# Fitting a nanobody to a helix of ribosomal protein L29

A helix that mixes charged and oily side chains poses an awkward problem: a binder must cover the hydrophobic patches without stranding the neighbouring charges away from water. The target here, bacterial 50S ribosomal protein L29, presents such a surface.

Target sequence: MTKNIEVDIVKLEHEISSVKERIRDVEWKIENNQPVDPDARTKAQDKLRHLTRELTELRVQKVLNAS

Starting nanobody: QVQLVESGGGPVEAGGSLRLSCAASGRSVSDYPKAWFRQAPGKEREFLSVLLARINTISIADSVKGRFTMSRDPAKITVYLQMNGLKPEDTAVYYCAAVHYDLDEEDDVLTIYFDWGQGTQVTVSS

This is the structural model for those sequences.
Amino acid sequence: MTKNIEVDIVKLEHEISSVKERIRDVEWKIENNQPVDPDARTKAQDKLRHLTRELTELRVQKVLNAS
Amino acid sequence: QVQLVESGGGPVEAGGSLRLSCAASGRSVSDYPKAWFRQAPGKEREFLSVLLARINTISIADSVKGRFTMSRDPAKITVYLQMNGLKPEDTAVYYCAAVHYDLDEEDDVLTIYFDWGQGTQVTVSS
Repeated sequence: MTKNIEVDIVKLEHEISSVKERIRDVEWKIENNQPVDPDARTKAQDKLRHLTRELTELRVQKVLNAS
Repeated sequence: QVQLVESGGGPVEAGGSLRLSCAASGRSVSDYPKAWFRQAPGKEREFLSVLLARINTISIADSVKGRFTMSRDPAKITVYLQMNGLKPEDTAVYYCAAVHYDLDEEDDVLTIYFDWGQGTQVTVSS
């Protein structure tokens, strides 16, 4: 994590967007009987959860520092 | 329910140092950010520092940056506030808090609330 909280927030937002795209891809493959790693959906969902919690913590920091 | 107990306060001369401790107990205590606040008589509680549990990052309020530092023990159940260069205006009750938050993803509304410790008195004489 860097000293610039705004840069870290933008970076996490991009990572979250990328993971959401990956989840949509995996779900499409499952729906269309394409080969996919059996753990891919769960791993991507877990990553999304962790990144979302990290982003939310940075937003908490931003709120506390502004008060 | 999280229980927080602050210690290490007391009288100190101006220019002196103190280290406050906050011992946390309860289920999942290490999952929440921990923060230090203080409250001088007749004033609102003032944010001092926060440890962000997930990203393991510490942020210090500008008003005390350079004098106060925050840390935690390796077991992640005790957090500390190191206070150096103390001034009479630092006289206050110092509180530890567990920081809870709820994000309404649909509205993107973040709500923050705190579980407070009992507080520990710091009195800085000139």

Numbering runs sequentially along each chain, without an antibody scheme. Initially, the binder's CDR2 loop sits around target E57, while CDR3 reaches target R59, V60 and L64. Each trial changes the parent, meaning the best design so far. All structures and outcomes come from computation, not experiment.

## Trial 1: D108T, L110W, F114Y

Next to the parent, this CDR3 variant is predicted to bind worse. Binder D108 loses the charge behind its salt bridge to target R59, while binder L110 and F114, which rest on target R59 and L64, both grow. No reliable pose emerges to separate these effects, and the parent stays.

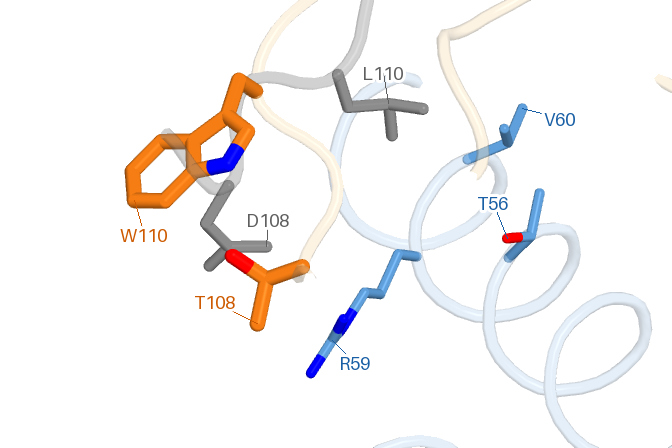
L110W and D108T near target T56, R59 and V60, with old side chains gray, new ones orange and target residues blue. The close-ups each come from a single predicted structure, whose polar contacts are dashed; the text follows the consensus of the predictions, so the two can differ.

## Trial 2: V50M, A53N

For this CDR2 pair, the computed verdict is unfavorable. In the parent, V50 touches target L64 and A53 makes a backbone hydrogen bond to target E57. Larger side chains may crowd the helix, though the variant's placement is uncertain. Neither is kept.

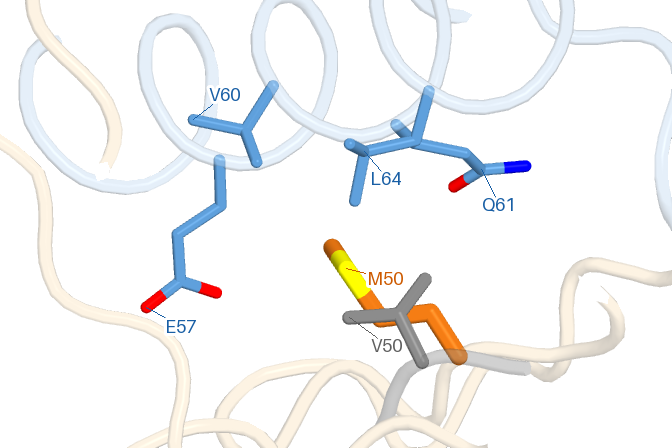
V50M beside target E57, V60, Q61 and L64.

## Trial 3: L103F

According to the model, L103F increases binding, making it the new parent. Both side chains only graze target T56 and R59, so local contacts don't explain this CDR3 gain. Elsewhere, binder I55 gains packing against target E57, and binder D108 loses its salt bridge.

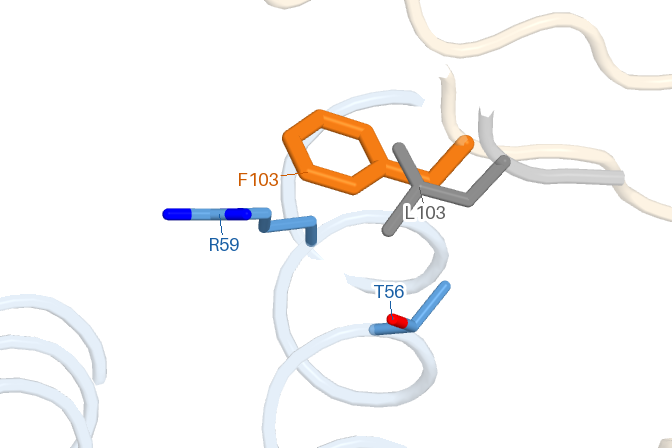
L103F beside target T56 and R59.

## Trial 4: S59A

Predicted affinity falls with S59A, which is dropped. The CDR2 serine lies against target Q61 and hydrogen-bonds to target N65. Alanine lacks the hydroxyl, which may be why the variant finds no convincing pose.

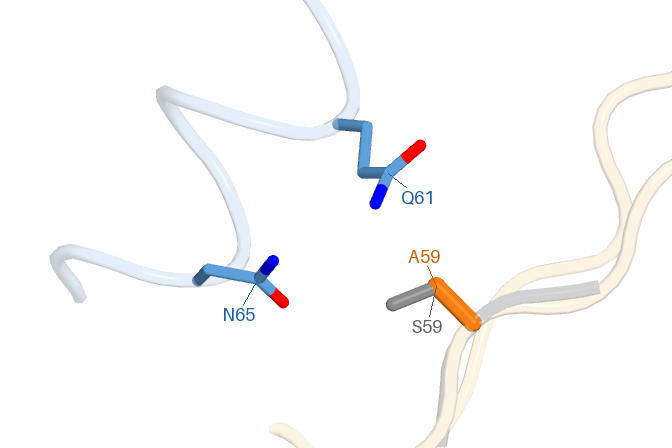
S59A beside target Q61 and N65.

## Trial 5: Y101M, F103Y

Computed binding is about unchanged for this CDR3 pair, so the parent stays. Binder M101 preserves the tyrosine's contacts with target T56, E57 and V60. Binder Y103 adds packing and a hydrogen bond to target R59, without a net benefit.

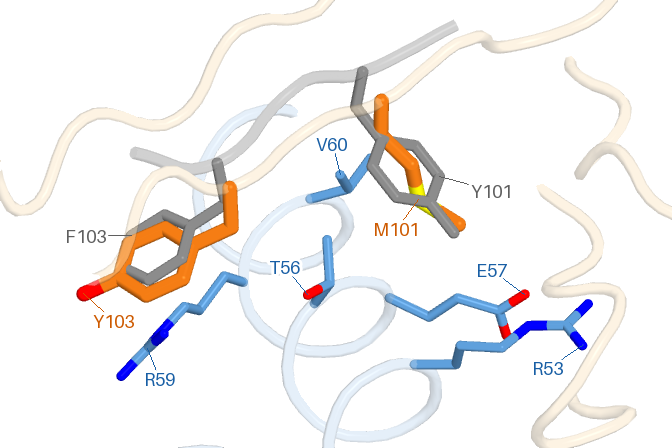
Y101M and F103Y near target T56, E57, R59 and V60.

## Trial 6: I55F

Compared with the parent, I55F is predicted to bind far worse and is discarded. The CDR2 isoleucine nestles among target M1, E54, E57 and L58, with a backbone hydrogen bond to E57. A rigid ring may not fit there; the variant cannot be placed confidently.

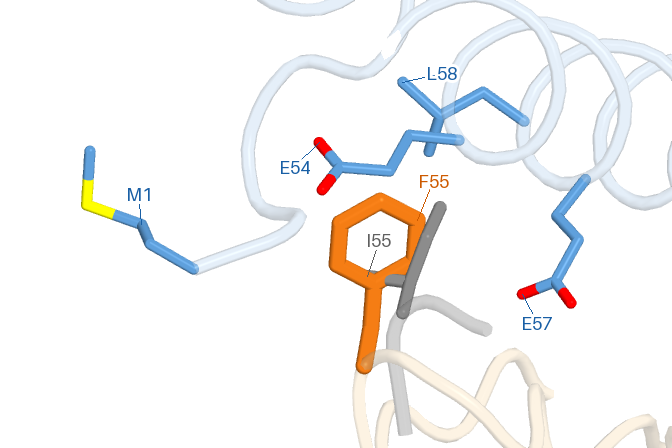
I55F among target M1, E54, E57 and L58.

## Trial 7: A53P

For A53P, the modelled verdict is favorable, and the change carries forward. This CDR2 position trades a backbone hydrogen bond to target E57 for packing against it. Proline restricts the backbone and may steady the loop in a useful shape.

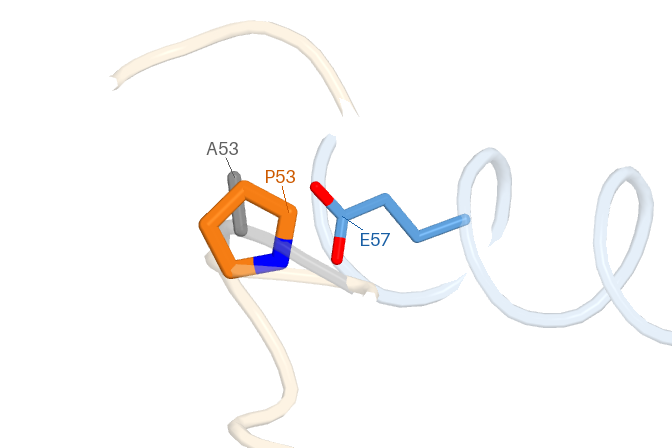
A53P beside target E57.

## Trial 8: R54P, I55L

In the model, this CDR2 pair sharply decreases binding and is rejected. Both parent residues make backbone hydrogen bonds to target E57, whereas the variant has no dependable pose. A second consecutive proline, lacking an amide hydrogen, could disrupt that arrangement, but this trial doesn't isolate it.

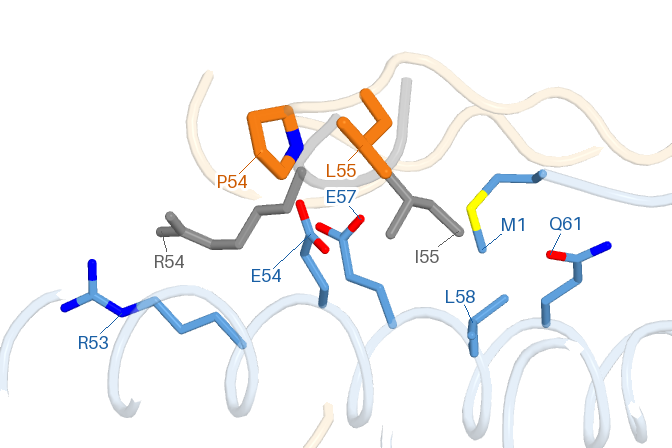
R54P and I55L laid onto the parent's pose, near target R53, E54, E57 and L58.

## Trial 9: R54A, I55L

Predicted affinity improves with this pair, and both changes join the parent. The backbone hydrogen bonds to target E57 survive, and binder L55 touches the same residues as isoleucine. Binder A54 adds contact with target E54 and removes a positive charge beside target R53, plausibly easing repulsion. Against trial 8, this isolates alanine as preferable to proline, though leucine's share of the gain is unknown.

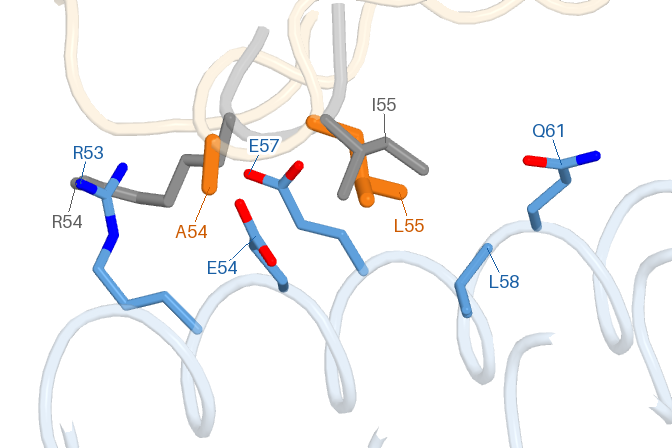
R54A and I55L near target R53, E54, E57 and L58.

## Trial 10: D31E, L110K

The calculation gives weaker binding for this pair, so neither is kept. In CDR1, E31 loses the aspartate's backbone hydrogen bond to target R53. In CDR3, K110 gives up the leucine's packing on target R59 and V60, perhaps because lysine and arginine repel. Either loss could matter.

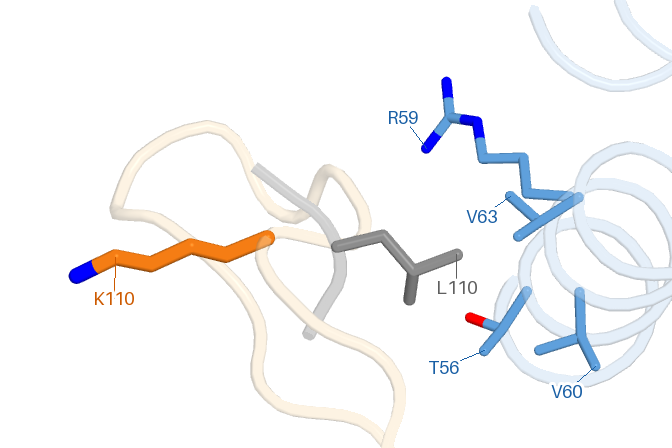
L110K near target T56, R59, V60 and V63.

## Trial 11: P53L, S59P, Y101R

Against the parent, this variant is expected to bind far worse and is set aside. Binder L53 recovers a backbone hydrogen bond to target E57, and binder R101 bonds to target T56, but binder P59 loses the link to target N65. The pose shifts, taking binder F114 off target L64. New hydrogen bonds need not compensate for a disturbed interface.

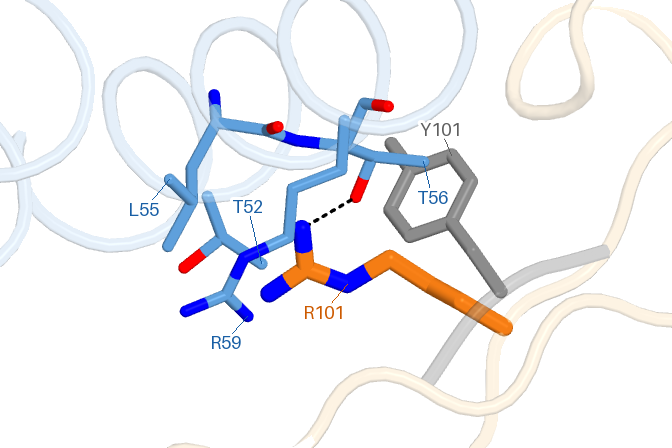
Y101R near target T52, L55, T56 and R59, with the old binder laid onto the new pose.

## Trial 12: A54L, S59Q, F114Y

The computed verdict on these changes is strongly unfavorable, and the parent stands. Binder L54 loses contact with target E54, while binder Y114 still meets target L64. Binder Q59 touches target Q61 but no longer bonds to N65, suggesting that reach matters as well as polarity. No single change can be blamed.

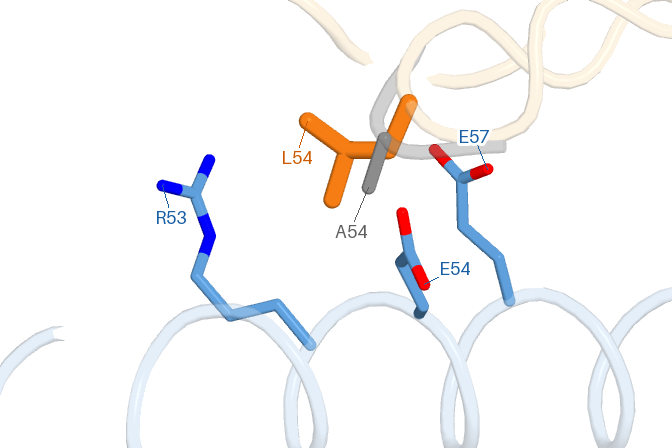
A54L beside target R53, E54 and E57.

## Trial 13: V109T

According to the model, V109T leaves binding essentially unaffected and is not adopted. Neither of these similarly shaped CDR3 residues touches the target consistently, which probably explains the tolerance.

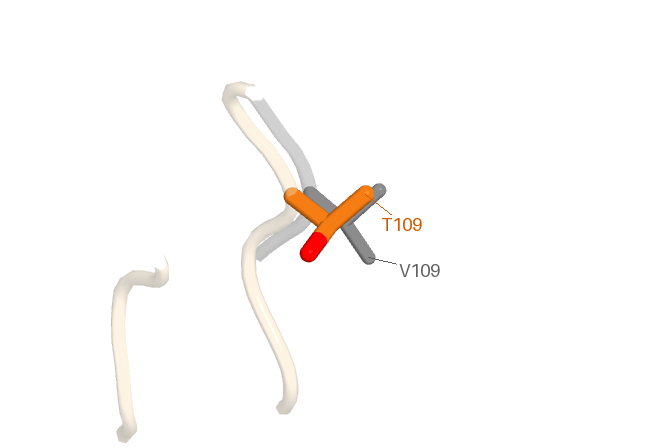
V109T, with no target residue close enough to draw.

## Trial 14: F103L

Predicted affinity holds about level with F103L, so phenylalanine stays. Leucine only brushes target R59, where the ring packed, but binder D108 gains a salt bridge and a backbone hydrogen bond to that arginine. The advantage seen in trial 3 apparently depends on the surrounding sequence.

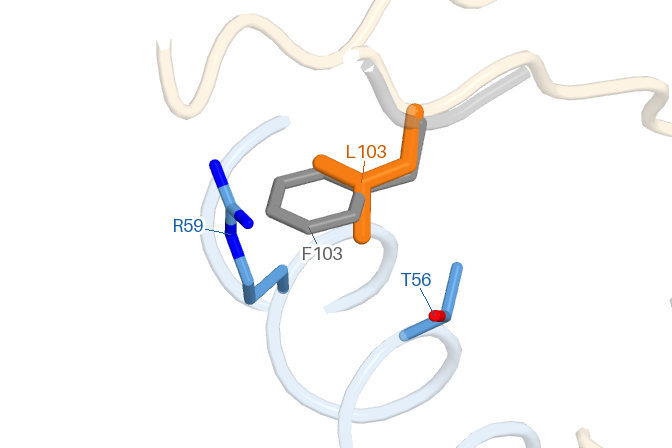
F103L beside target T56 and R59.

## Trial 15: L110F

Computed binding is much the same for L110F, which is not retained. The CDR3 ring keeps contact with target R59 and V60 and adds T56. Elsewhere, gains and losses may cancel: binder D31 forms a salt bridge with target R53, for example, while binder Y101 leaves target V60.

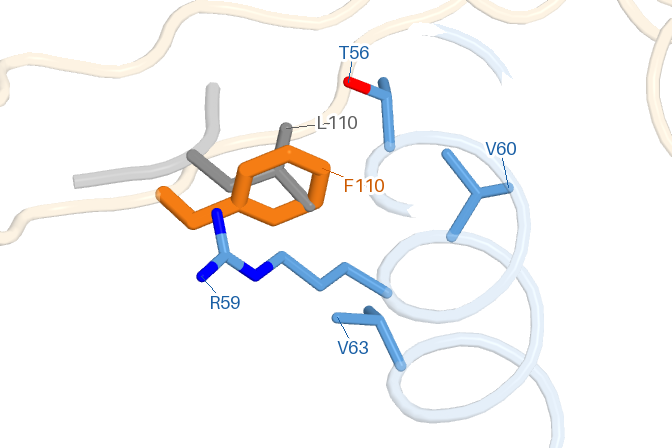
L110F near target T56, R59, V60 and V63.

## Trial 16: K34M, Y101A, Y113D

Next to the parent, this variant is predicted to bind better, and it takes over. Binder positions 34 (CDR1) and 113 (CDR3) make no lasting target contact before or after, and A101 largely gives up the tyrosine's packing on target T56 and V60. Meanwhile, binder P33 meets target E57, and binder E105 forms a salt bridge with target K20. The loops may settle differently, but credit cannot be assigned to one change.

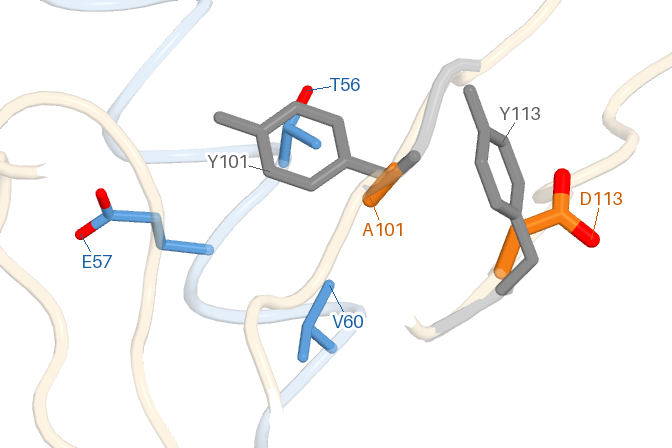
Y101A and Y113D, shown with target T56, E57 and V60.

## Trial 17: E105D

For E105D, the modelled verdict is neutral, and glutamate stays. The shorter CDR3 side chain scarcely reaches target K20, so the lost salt bridge seems to contribute little.

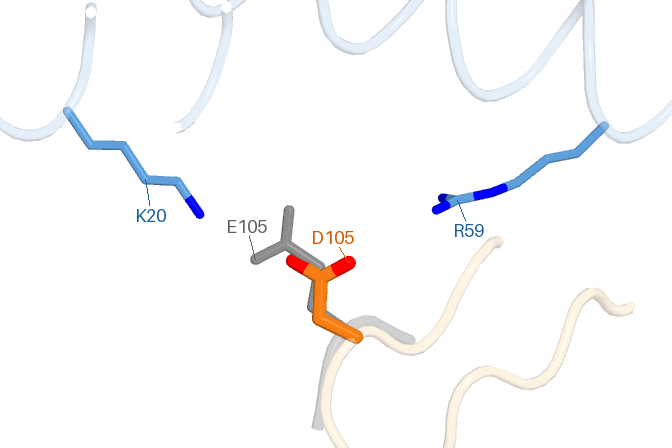
E105D near target K20 and R59.

## What this target wants from a binder

The best design comes from trial 16 and carries K34M, A53P, R54A, I55L, Y101A, L103F and Y113D. It is predicted to bind far better than the start, with a confidently modelled interface.

Final sequence: QVQLVESGGGPVEAGGSLRLSCAASGRSVSDYPMAWFRQAPGKEREFLSVLLPALNTISIADSVKGRFTMSRDPAKITVYLQMNGLKPEDTAVYYCAAVHADFDEEDDVLTIDFDWGQGTQVTVSS

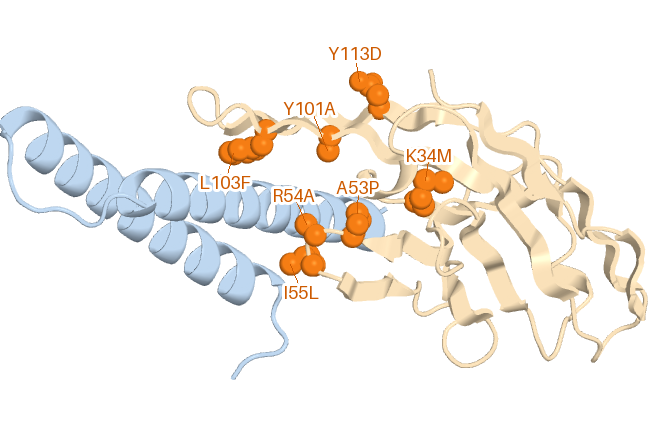
The final complex, with the target pale blue, the binder pale orange and side chains that differ from the start as orange spheres.

The predictions favor a compact CDR2 around target E57: proline at binder position 53, then small, neutral A54 and aliphatic L55, both making backbone hydrogen bonds. They also favor serine at binder position 59, bonded to target N65. Every variant replacing it fares worse, although only alanine is tested alone.

Hydrophobic side chains cover much of the remaining site. Binder F47, V50 and F114 meet target L64, binder I112 covers target V60 and V63, and leucine or phenylalanine suits binder positions 103 and 110 beside target R59. Binder position 101 need not be large, and the salt bridges from binder D108 and E105 appear dispensable.

The predictions argue against phenylalanine at binder position 55. Less certainly, because they come alongside other changes, they also disfavor proline or leucine at 54, lysine at 110, and retaining arginine at 54 next to the target's R53.